Designing a minibinder against an archaeal ArsR family regulator

A leucine in a loop near the target's C-terminus lay where the starting binder's three helices and its strand came together. The target was an ArsR family transcriptional regulator from a Candidatus Bathyarchaeota archaeon, and the binder had 75 residues. All structures and binding outcomes here were computed, and none was measured.

Target sequence: MDFNKVISALNSNTRQQIIKILGRGPATVAEIFQEIKKNQRVGLRYRESVYRALEKMVEAELIEKYYEKDKGICYRLLTRKIKLDLVQGIAEGVE

Starting binder: EEELELLRAIANGTIEIDLEDIEFIRQFIRFVRRVAAEAGLAGQQQEEEDDDDDDDTMSFNVQEALQRAIRALRS

The predicted pose of the binder on its target:
Amino acid sequence: MDFNKVISALNSNTRQQIIKILGRGPATVAEIFQEIKKNQRVGLRYRESVYRALEKMVEAELIEKYYEKDKGICYRLLTRKIKLDLVQGIAEGVE
Amino acid sequence: EEELELLRAIANGTIEIDLEDIEFIRQFIRFVRRVAAEAGLAGQQQEEEDDDDDDDTMSFNVQEALQRAIRALRS
């Protein structure tokens, strides 16, 4: 897991909201988008932006994309905690 | 007071982020943004007002800036 990618992925109000949503359980893009729209007055305007946010989080290894019968493409948190070694620049998923 | 807890963890050089604790994540990122701004890494973010902008990627120097900040906190 890449230290800079993890920090960059966390540096977004939208991606922080996605983490909160996925903390409750796995979700599809449509479900994530609808949850964000309920809580957002400004910011995320397009479903495409949700896709880009999710792909950035997948690249950071914070979440994984998988296929579920009857739902299609779903996302879930890969880990509950991240351990950061700020001196060595190491990021590791824990749990 | 919560900021003191974060600063102690940062000074130790190892921080554990519980992804369910969004407020702690926000505090950590606020600290990172402050460190990056002092190092000249994010001084141009005045032009970016969108929260979901992929252009908000931090440079490679964030790790170095964090290391310097930790040394200062430990001294």
């Amino acid at each position: 897991m890449d230290f800079n990618k993890v920090i960059s992925a966390l540096n977004s109000n939208t991606r922080q909201q996605i983490i909160k949503i996925l903390g409750r359980g796995p979700a599809t893009v449509a479900e994530i988008f609808q949850e964000i729209k309920k809580n957002q007055r400004v910011g995320l305007r397009y479903r495409e932006s949700v896709y880009r946010a999710l792909e950035k989080m997948v690249e950071a290894e914070l979440i994984e994309k998988y296929y579920e019968k009857d739902k299609g493409i779903c996302y879930r948190l890969l880990t509950r905690k991240i351990k950061l070694d700020l001196v060595q620049g190491i990021a590791e998923g824990v749990e | 007071e919560e900021e003191l807890e974060l600063l102690r963890a940062i000074a130790n050089g190892t921080i554990e982020i519980d992804l369910e604790d969004i407020e702690f994540i926000r505090q950590f990122i606020r600290f990172v943004r402050r460190v990056a701004a002092e190092a000249g890494l994010a001084g141009q973010q005045q032009e970016e007002e969108d929260d979901d902008d992929d252009d908000d990627t931090m440079s490679f120097n964030v790790q170095e800036a964090l290391q310097r900040a930790i040394r200062a906190l430990r001294s």

That leucine was the target's Leu86. The binder's strand paired with the target's strand around Ile82 and Leu84, its second helix lay against the target's Ile7 through Lys20, and its third covered the target's Phe3 and Val87. An acidic binder loop passed the target's Asn11 through Arg15. Each trial was made on, and compared with, the working design, the best one so far.

Trial 1 changed glutamate 16 to methionine in the strand and arginine 26 to valine in the second helix. The model rated binding about as likely as before. Methionine kept the contact with the target's Lys81 and also reached Lys83, while valine could not hydrogen bond to the target's Gln16. Gain and loss may have cancelled, and the starting sequence remained the working design.

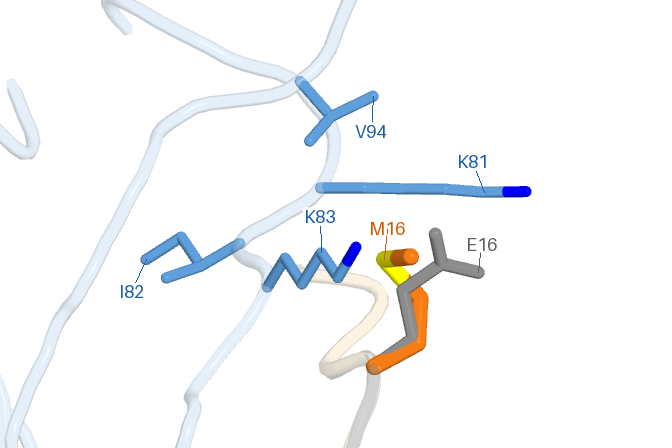
Glutamate 16 to methionine near the target's Lys81 and Lys83, with the old side chain gray, the new one orange and target residues blue. Here and below, any dashes link polar atoms that lie close in one sampled model; the text goes by what most predictions agree on, which may be fewer bonds.

Trial 2 changed isoleucine 15 to phenylalanine and isoleucine 17 to glutamine in the strand, aspartate 50 to glutamine in the acidic loop, and arginine 74 to phenylalanine in the third helix. By the model, this variant was less likely to bind, and it was dropped. Both strand positions kept their backbone hydrogen bonds, but the binder's Phe15 lacked isoleucine's contact with the target's Leu86. The ring may have fitted poorly, and glutamine brought a polar group to a hydrophobic surface. Positions 50 and 74 contributed little contact either way.

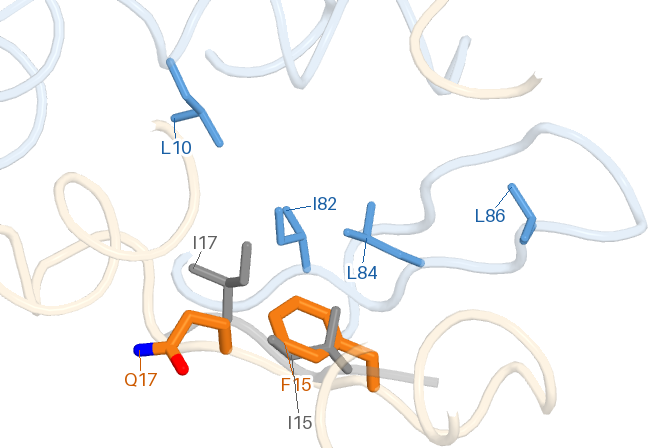
Isoleucine 15 to phenylalanine and isoleucine 17 to glutamine, with the target's Leu10, Ile82, Leu84 and Leu86.

Trial 3 changed isoleucine 10 to aspartate in the first helix and isoleucine 17 to valine. Predicted binding became less likely, so neither was kept. Valine preserved the strand pairing and touched the target's Leu84. Aspartate gave up isoleucine's packing against the target's Leu86, the more plausible cost, since a carboxylate is a poor partner for leucine.

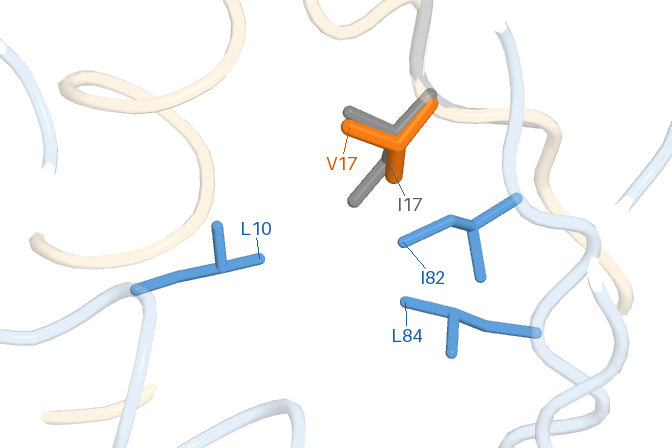
Isoleucine 17 to valine, with the target's Leu10, Ile82 and Leu84.

Trial 4 changed aspartate 18 to glutamine in the strand and aspartate 50 to alanine. The modelled chance of binding hardly moved, and the working design stood. Glutamine rested on the target's Lys81 as aspartate had, and position 50 stayed clear of the target. Neither negative charge appeared essential, although a new salt bridge from the binder's Glu16 to that lysine may have compensated.

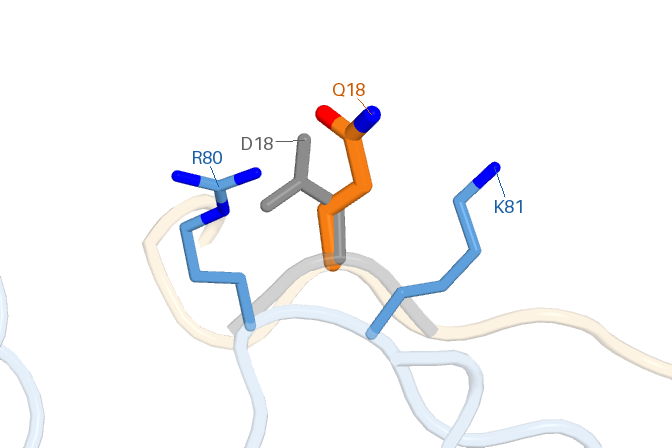
Aspartate 18 to glutamine beside the target's Arg80 and Lys81.

Trial 5 changed isoleucine 17 to tyrosine and, in the second helix, isoleucine 22 to glutamate. The pair made binding less likely in the model and was discarded. Tyrosine reached the target's Leu10, Ile82 and Leu84, but the binder's Ile15 lost contact with that last residue. Glutamate formed a salt bridge with the target's Lys20 while giving up isoleucine's packing on Gln16 and Ile19. The new contacts apparently did not repay the lost ones.

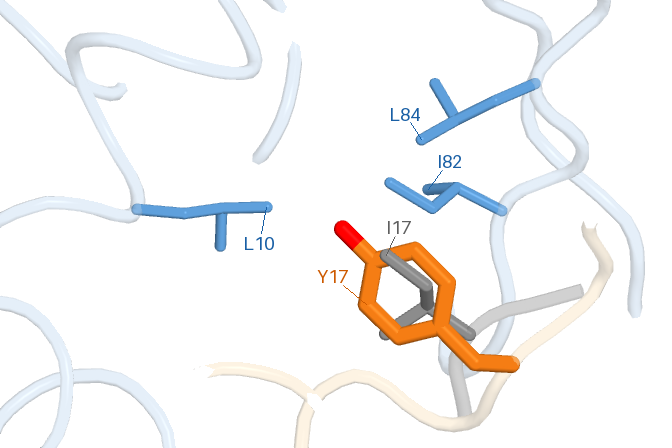
Isoleucine 17 to tyrosine among the target's Leu10, Ile82 and Leu84.

Trial 6 changed isoleucine 22 to leucine, phenylalanine 28 to serine in the second helix, aspartate 54 to tryptophan in the loop, and glutamine 67 to valine in the third helix. The model judged the result less likely to bind, and it was set aside. Leucine held only the target's Gln16, and serine was too small to replace phenylalanine against the target's Ile7, Leu84 and Leu86. The salt bridge from position 54 to the target's Arg15 disappeared, as did the hydrogen bond from position 67 to the target's Val87. No single loss could be blamed.

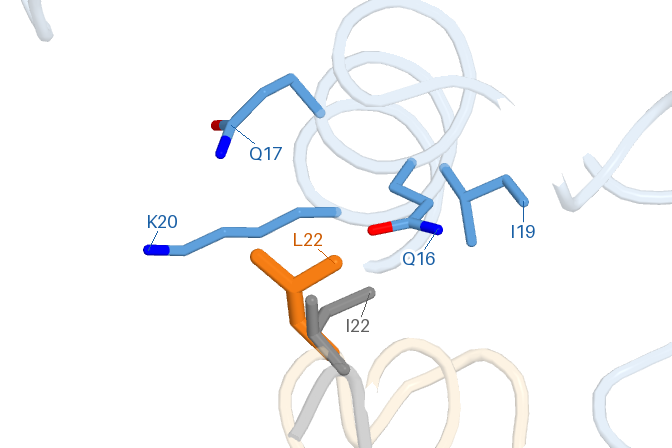
Isoleucine 22 to leucine, with the target's Gln16, Ile19 and Lys20.

Trial 7 changed glycine 13 to isoleucine just before the strand, threonine 14 to glutamate within it, and aspartate 54 to leucine and aspartate 56 to arginine in the loop. Binding was predicted to be about equally likely, and nothing was carried forward. Isoleucine added contact with the target's Val87, while glutamate drew back from Lys83. Leucine traded the salt bridge for a patch around the target's Tyr46 and Val50, and arginine met the target's Asn11. The binder's Arg26 and Phe28 each lost contact, perhaps offsetting these gains.

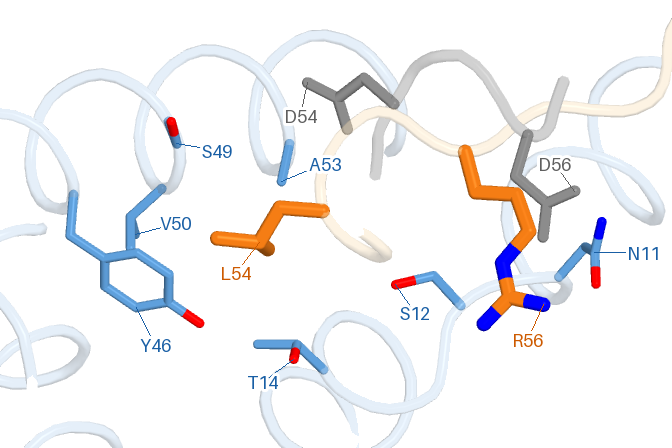
Aspartate 54 to leucine and aspartate 56 to arginine near the target's Asn11, Tyr46 and Val50, with the old binder laid onto the new pose.

Trial 8 changed isoleucine 15 to tyrosine, arginine 33 to aspartate in the second helix, aspartate 52 to asparagine in the loop, and valine 62 to leucine in the third helix. This set was less likely to bind, by the model, and was not retained. Tyrosine packed against neither Leu84 nor Leu86 of the target, and the binder's Gly13 lost its backbone bond to the latter. Aspartate still bonded to the target's Asn11, leucine gained the target's Ile7, and asparagine made no lasting contact. Together with trial 2, this suggested that rings fit position 15 poorly.

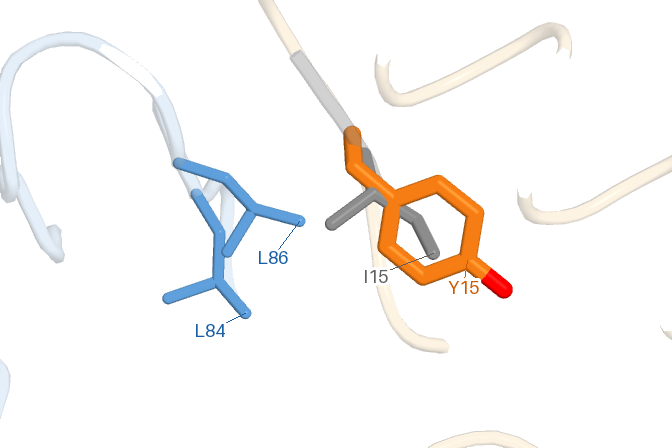
Isoleucine 15 to tyrosine beside the target's Leu84 and Leu86.

Trial 9 changed leucine 19 to aspartate just after the strand, arginine 26 to leucine, arginine 33 to lysine and aspartate 50 to lysine. The computed likelihood of binding fell, leaving the working design unchanged. Aspartate kept the backbone bond to the target's Arg80 and touched Leu77, but lost the target's Thr79 and Ile82. Leucine 26 replaced a hydrogen bond to the target's Gln16 with packing, lysine 33 still bonded to the target's Asn11, and lysine 50 stayed free. A charge at the largely hydrophobic site of position 19 was a plausible cause.

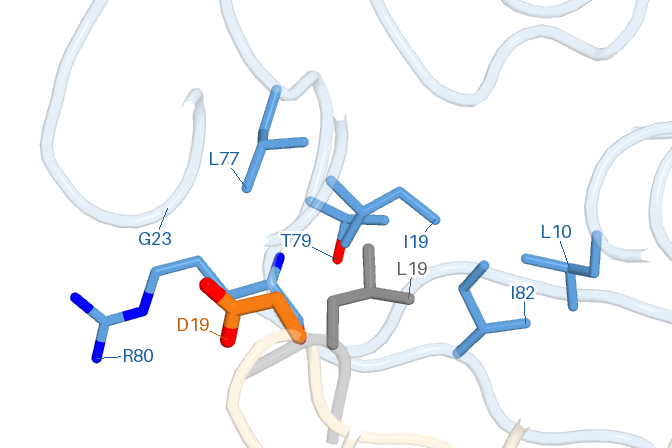
Leucine 19 to aspartate, with the target's Leu77, Thr79, Arg80 and Ile82.

Trial 10 changed isoleucine 10 to tyrosine, isoleucine 17 to lysine, leucine 19 to arginine and, in the third helix, glutamine 63 to lysine. The model found binding far less likely, and the variant was rejected. It could not place the binder reliably, so the new contacts were unknown. Positive charges at 17 and 19 may have clashed with the target's hydrophobic Ile82 and its basic neighbours Arg80 and Lys81.

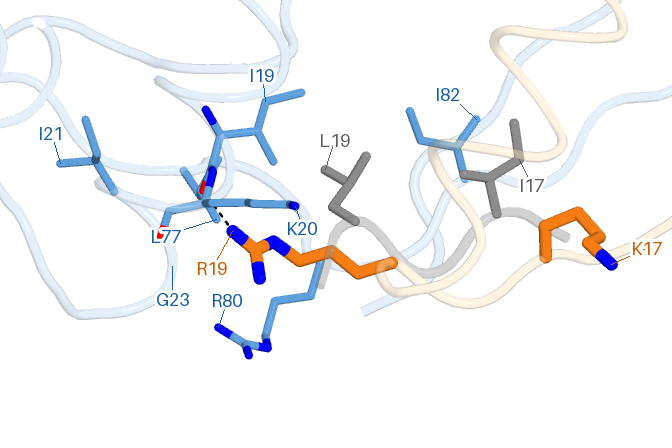
Leucine 19 to arginine and isoleucine 17 to lysine, with the target's Ile19, Arg80 and Ile82.

Trial 11 changed arginine 26 to serine, phenylalanine 28 to glutamine, glutamine 63 to lysine and arginine 74 to leucine. Modelled binding was far less likely, and all four were dropped. No dependable complex emerged. The substitutions removed the binder's Phe28 from its hydrophobic patch and its Gln63 from the target's Phe3, Gln88 and Gly89, and either could have mattered.

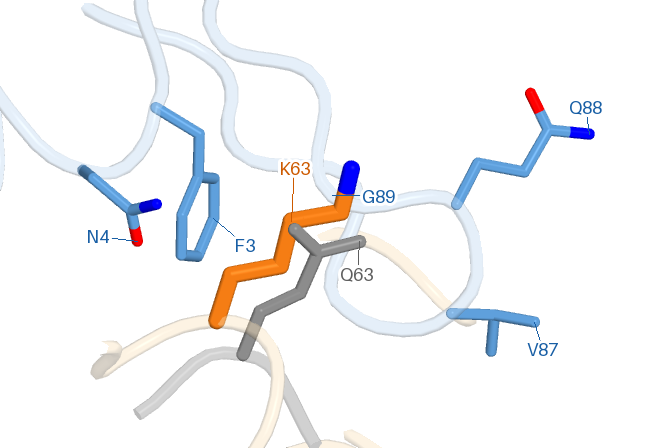
Glutamine 63 to lysine near the target's Phe3, Gln88 and Gly89.

Trial 12 changed glutamate 16 to threonine and glutamine 67 to leucine. By the model, this variant was more likely to bind, and it became the working design. Threonine still lay against the target's Lys81, and leucine packed on the target's Val87 without glutamine's hydrogen bond. The binder's Val62 gained the target's Ile7, while its Phe28 lost Leu86. These contacts did not clearly explain the improvement, though threonine generally suits strands and leucine helices.

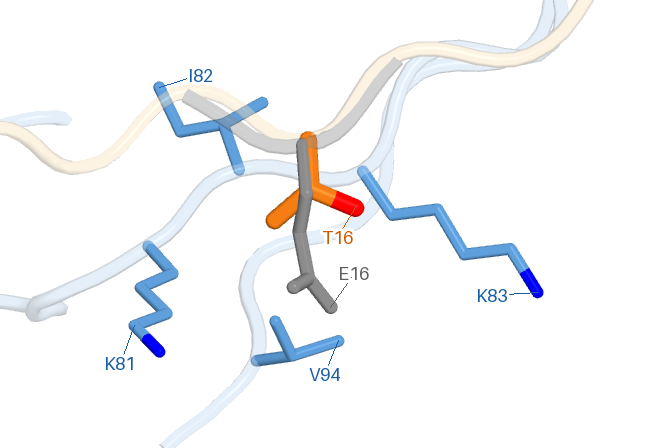
Glutamate 16 to threonine beside the target's Lys81 and Lys83.

Trial 13 changed isoleucine 15 to valine, isoleucine 29 to leucine in the second helix, and glutamate 47 to leucine and glutamate 48 to tyrosine in the loop. The predicted chance of binding rose, and all four joined the working design. Valine kept the backbone bond to the target's Leu84 and packed only on Leu86. Leucine 29 covered the target's Leu10 and Asn11 as isoleucine had, and neither loop position engaged the target. New hydrogen bonds from the binder's Arg26 and Gln63 to the target's Asn13 and Leu86, respectively, suggested a subtly better seating.

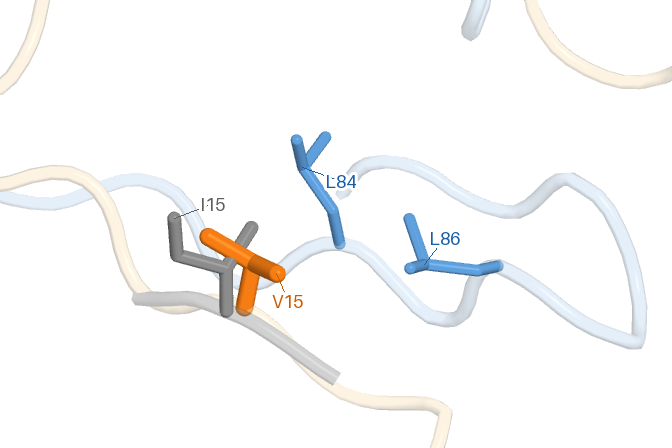
Isoleucine 15 to valine beside the target's Leu84 and Leu86.

Trial 14 changed phenylalanine 28 to histidine, aspartate 54 to tyrosine, glutamine 63 to glutamate and, in the third helix, isoleucine 70 to threonine. Binding became far less likely in the model, so none was kept. The binder's position was too uncertain to read contacts. Polar residues had replaced those covering the target's Ile7, Leu84 and Leu86, and glutamate lacked the amide that could donate hydrogen bonds to the target's backbone at Leu86 and Val87.

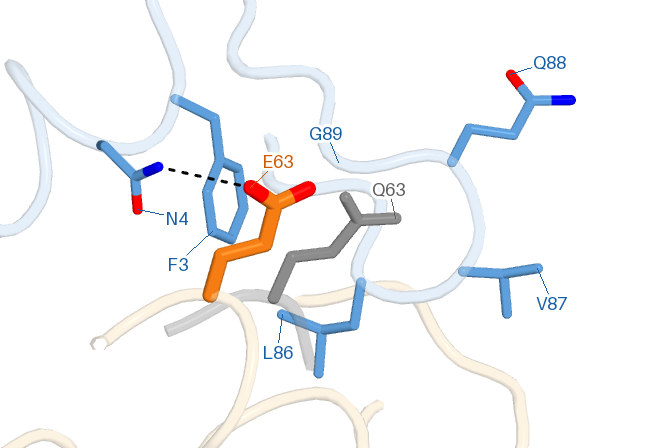
Glutamine 63 to glutamate, with the target's Phe3, Leu86 and Val87.

Trial 15 changed isoleucine 17 to leucine and, in the loop, aspartate 51 to glutamate, aspartate 56 to alanine and threonine 57 to glutamate. The model saw binding as about equally likely, and the working design stayed. Leucine reproduced isoleucine's contacts with the target's Ile82 and Leu84, and alanine made none. Glutamate 57 formed salt bridges with the target's Arg15 and Lys56, perhaps balancing position 51's lost hold on the target's Asn13.

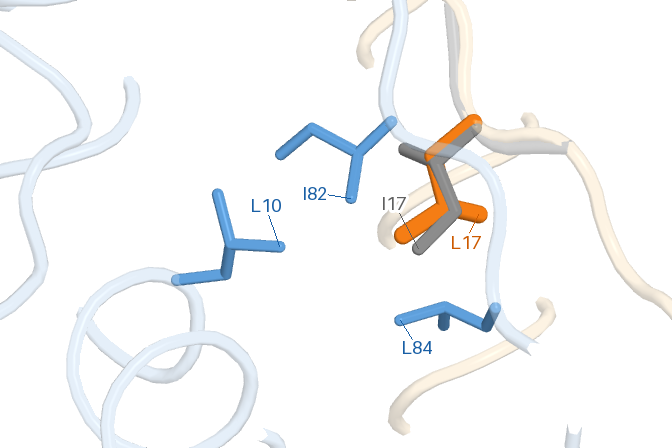
Isoleucine 17 to leucine, with the target's Leu10, Ile82 and Leu84.

Trial 16 changed aspartate 18 to glutamate, leucine 29 to valine, and, in the loop, aspartate 51 to serine and aspartate 53 to arginine. The predicted likelihood of binding was much the same, and these were not adopted. Glutamate stayed on the target's Lys81 and valine on the target's Leu10 and Asn11, suggesting some latitude in size. Serine lost the hydrogen bond to the target's Asn13 at little apparent cost, and arginine only brushed the target.

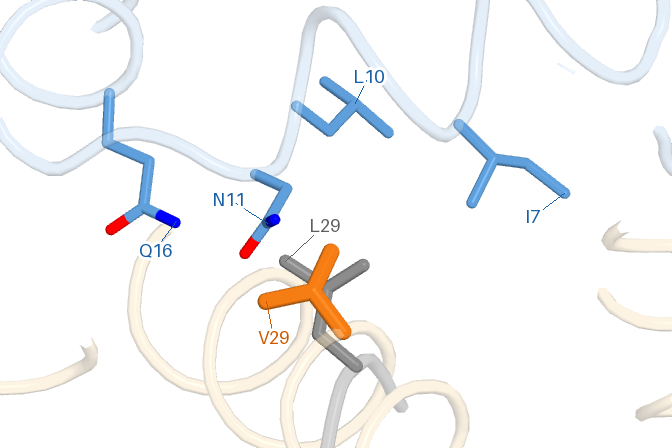
Leucine 29 to valine near the target's Leu10 and Asn11.

Trial 17 changed isoleucine 17 to leucine and, in the loop, aspartate 55 to glycine, aspartate 56 to alanine and methionine 58 to phenylalanine. This combination was more likely to bind, by the model, and became the working design. Phenylalanine kept methionine's packing on the target's Ile7 and Asn11, added Ser8, and bonded through its backbone to the target's Asn4 and Ser8. Alanine's backbone now bonded to the target's Asn11, and the binder's Asp54 to the target's Asn13. The substitutions at 17 and 56 had brought no net gain in trial 15, which pointed, without proof, to the ring or the flexible glycine as settling the loop.

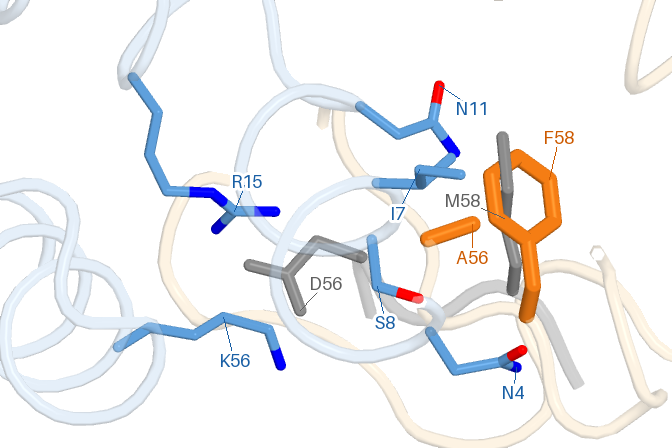
Methionine 58 to phenylalanine and aspartate 56 to alanine, with the target's Asn4, Ile7, Ser8 and Asn11.

The best design overall came from trial 17 and also carried the substitutions of trials 12 and 13. The model placed it confidently and rated it far more likely to bind than the starting binder.

Final binder: EEELELLRAIANGTVTLDLEDIEFIRQFLRFVRRVAAEAGLAGQQQLYEDDDDDGATFSFNVQEALLRAIRALRS

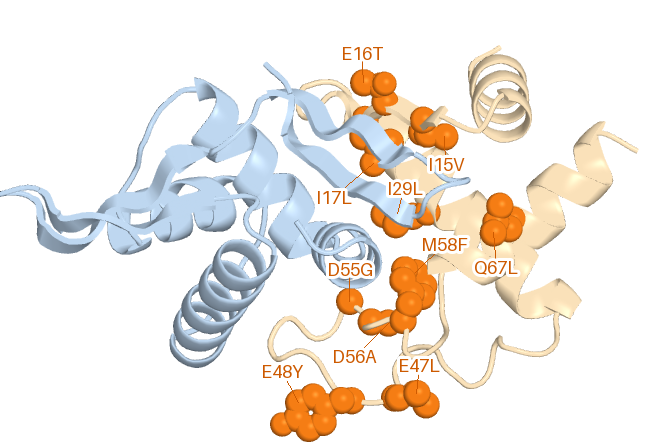
The final complex, with the target pale blue, the binder pale orange and side chains that differ from the start as orange spheres.

The predictions favored a binder whose backbone, from position 13 to 19, paired with the target's Leu86, Leu84, Ile82 and Arg80. Along that stretch they favored valine or isoleucine at 15, leucine or isoleucine at 17, and leucine at 19, with more freedom at 16 and 18 beside the target's Lys81. The binder's Ile10 and Ile70 covered the target's Leu86, while Ile22, Phe28 and an aliphatic residue at 29 covered the hydrophobic surface around the target's Ile7, Leu10 and Ile19. The binder's Gln63 supplied a neutral hydrogen-bonding group beside the target's Phe3 and C-terminal loop. In the binder's own loop, the favored combination placed small residues at 55 and 56 and phenylalanine at 58, against the target's Ile7, Ser8 and Asn11.

The predictions disfavored variants with rings at binder position 15, charges at 10, 19, 22 or 63, or polar replacements for Phe28, although each came with other substitutions. Extra salt bridges alone were no guide to a better predicted design.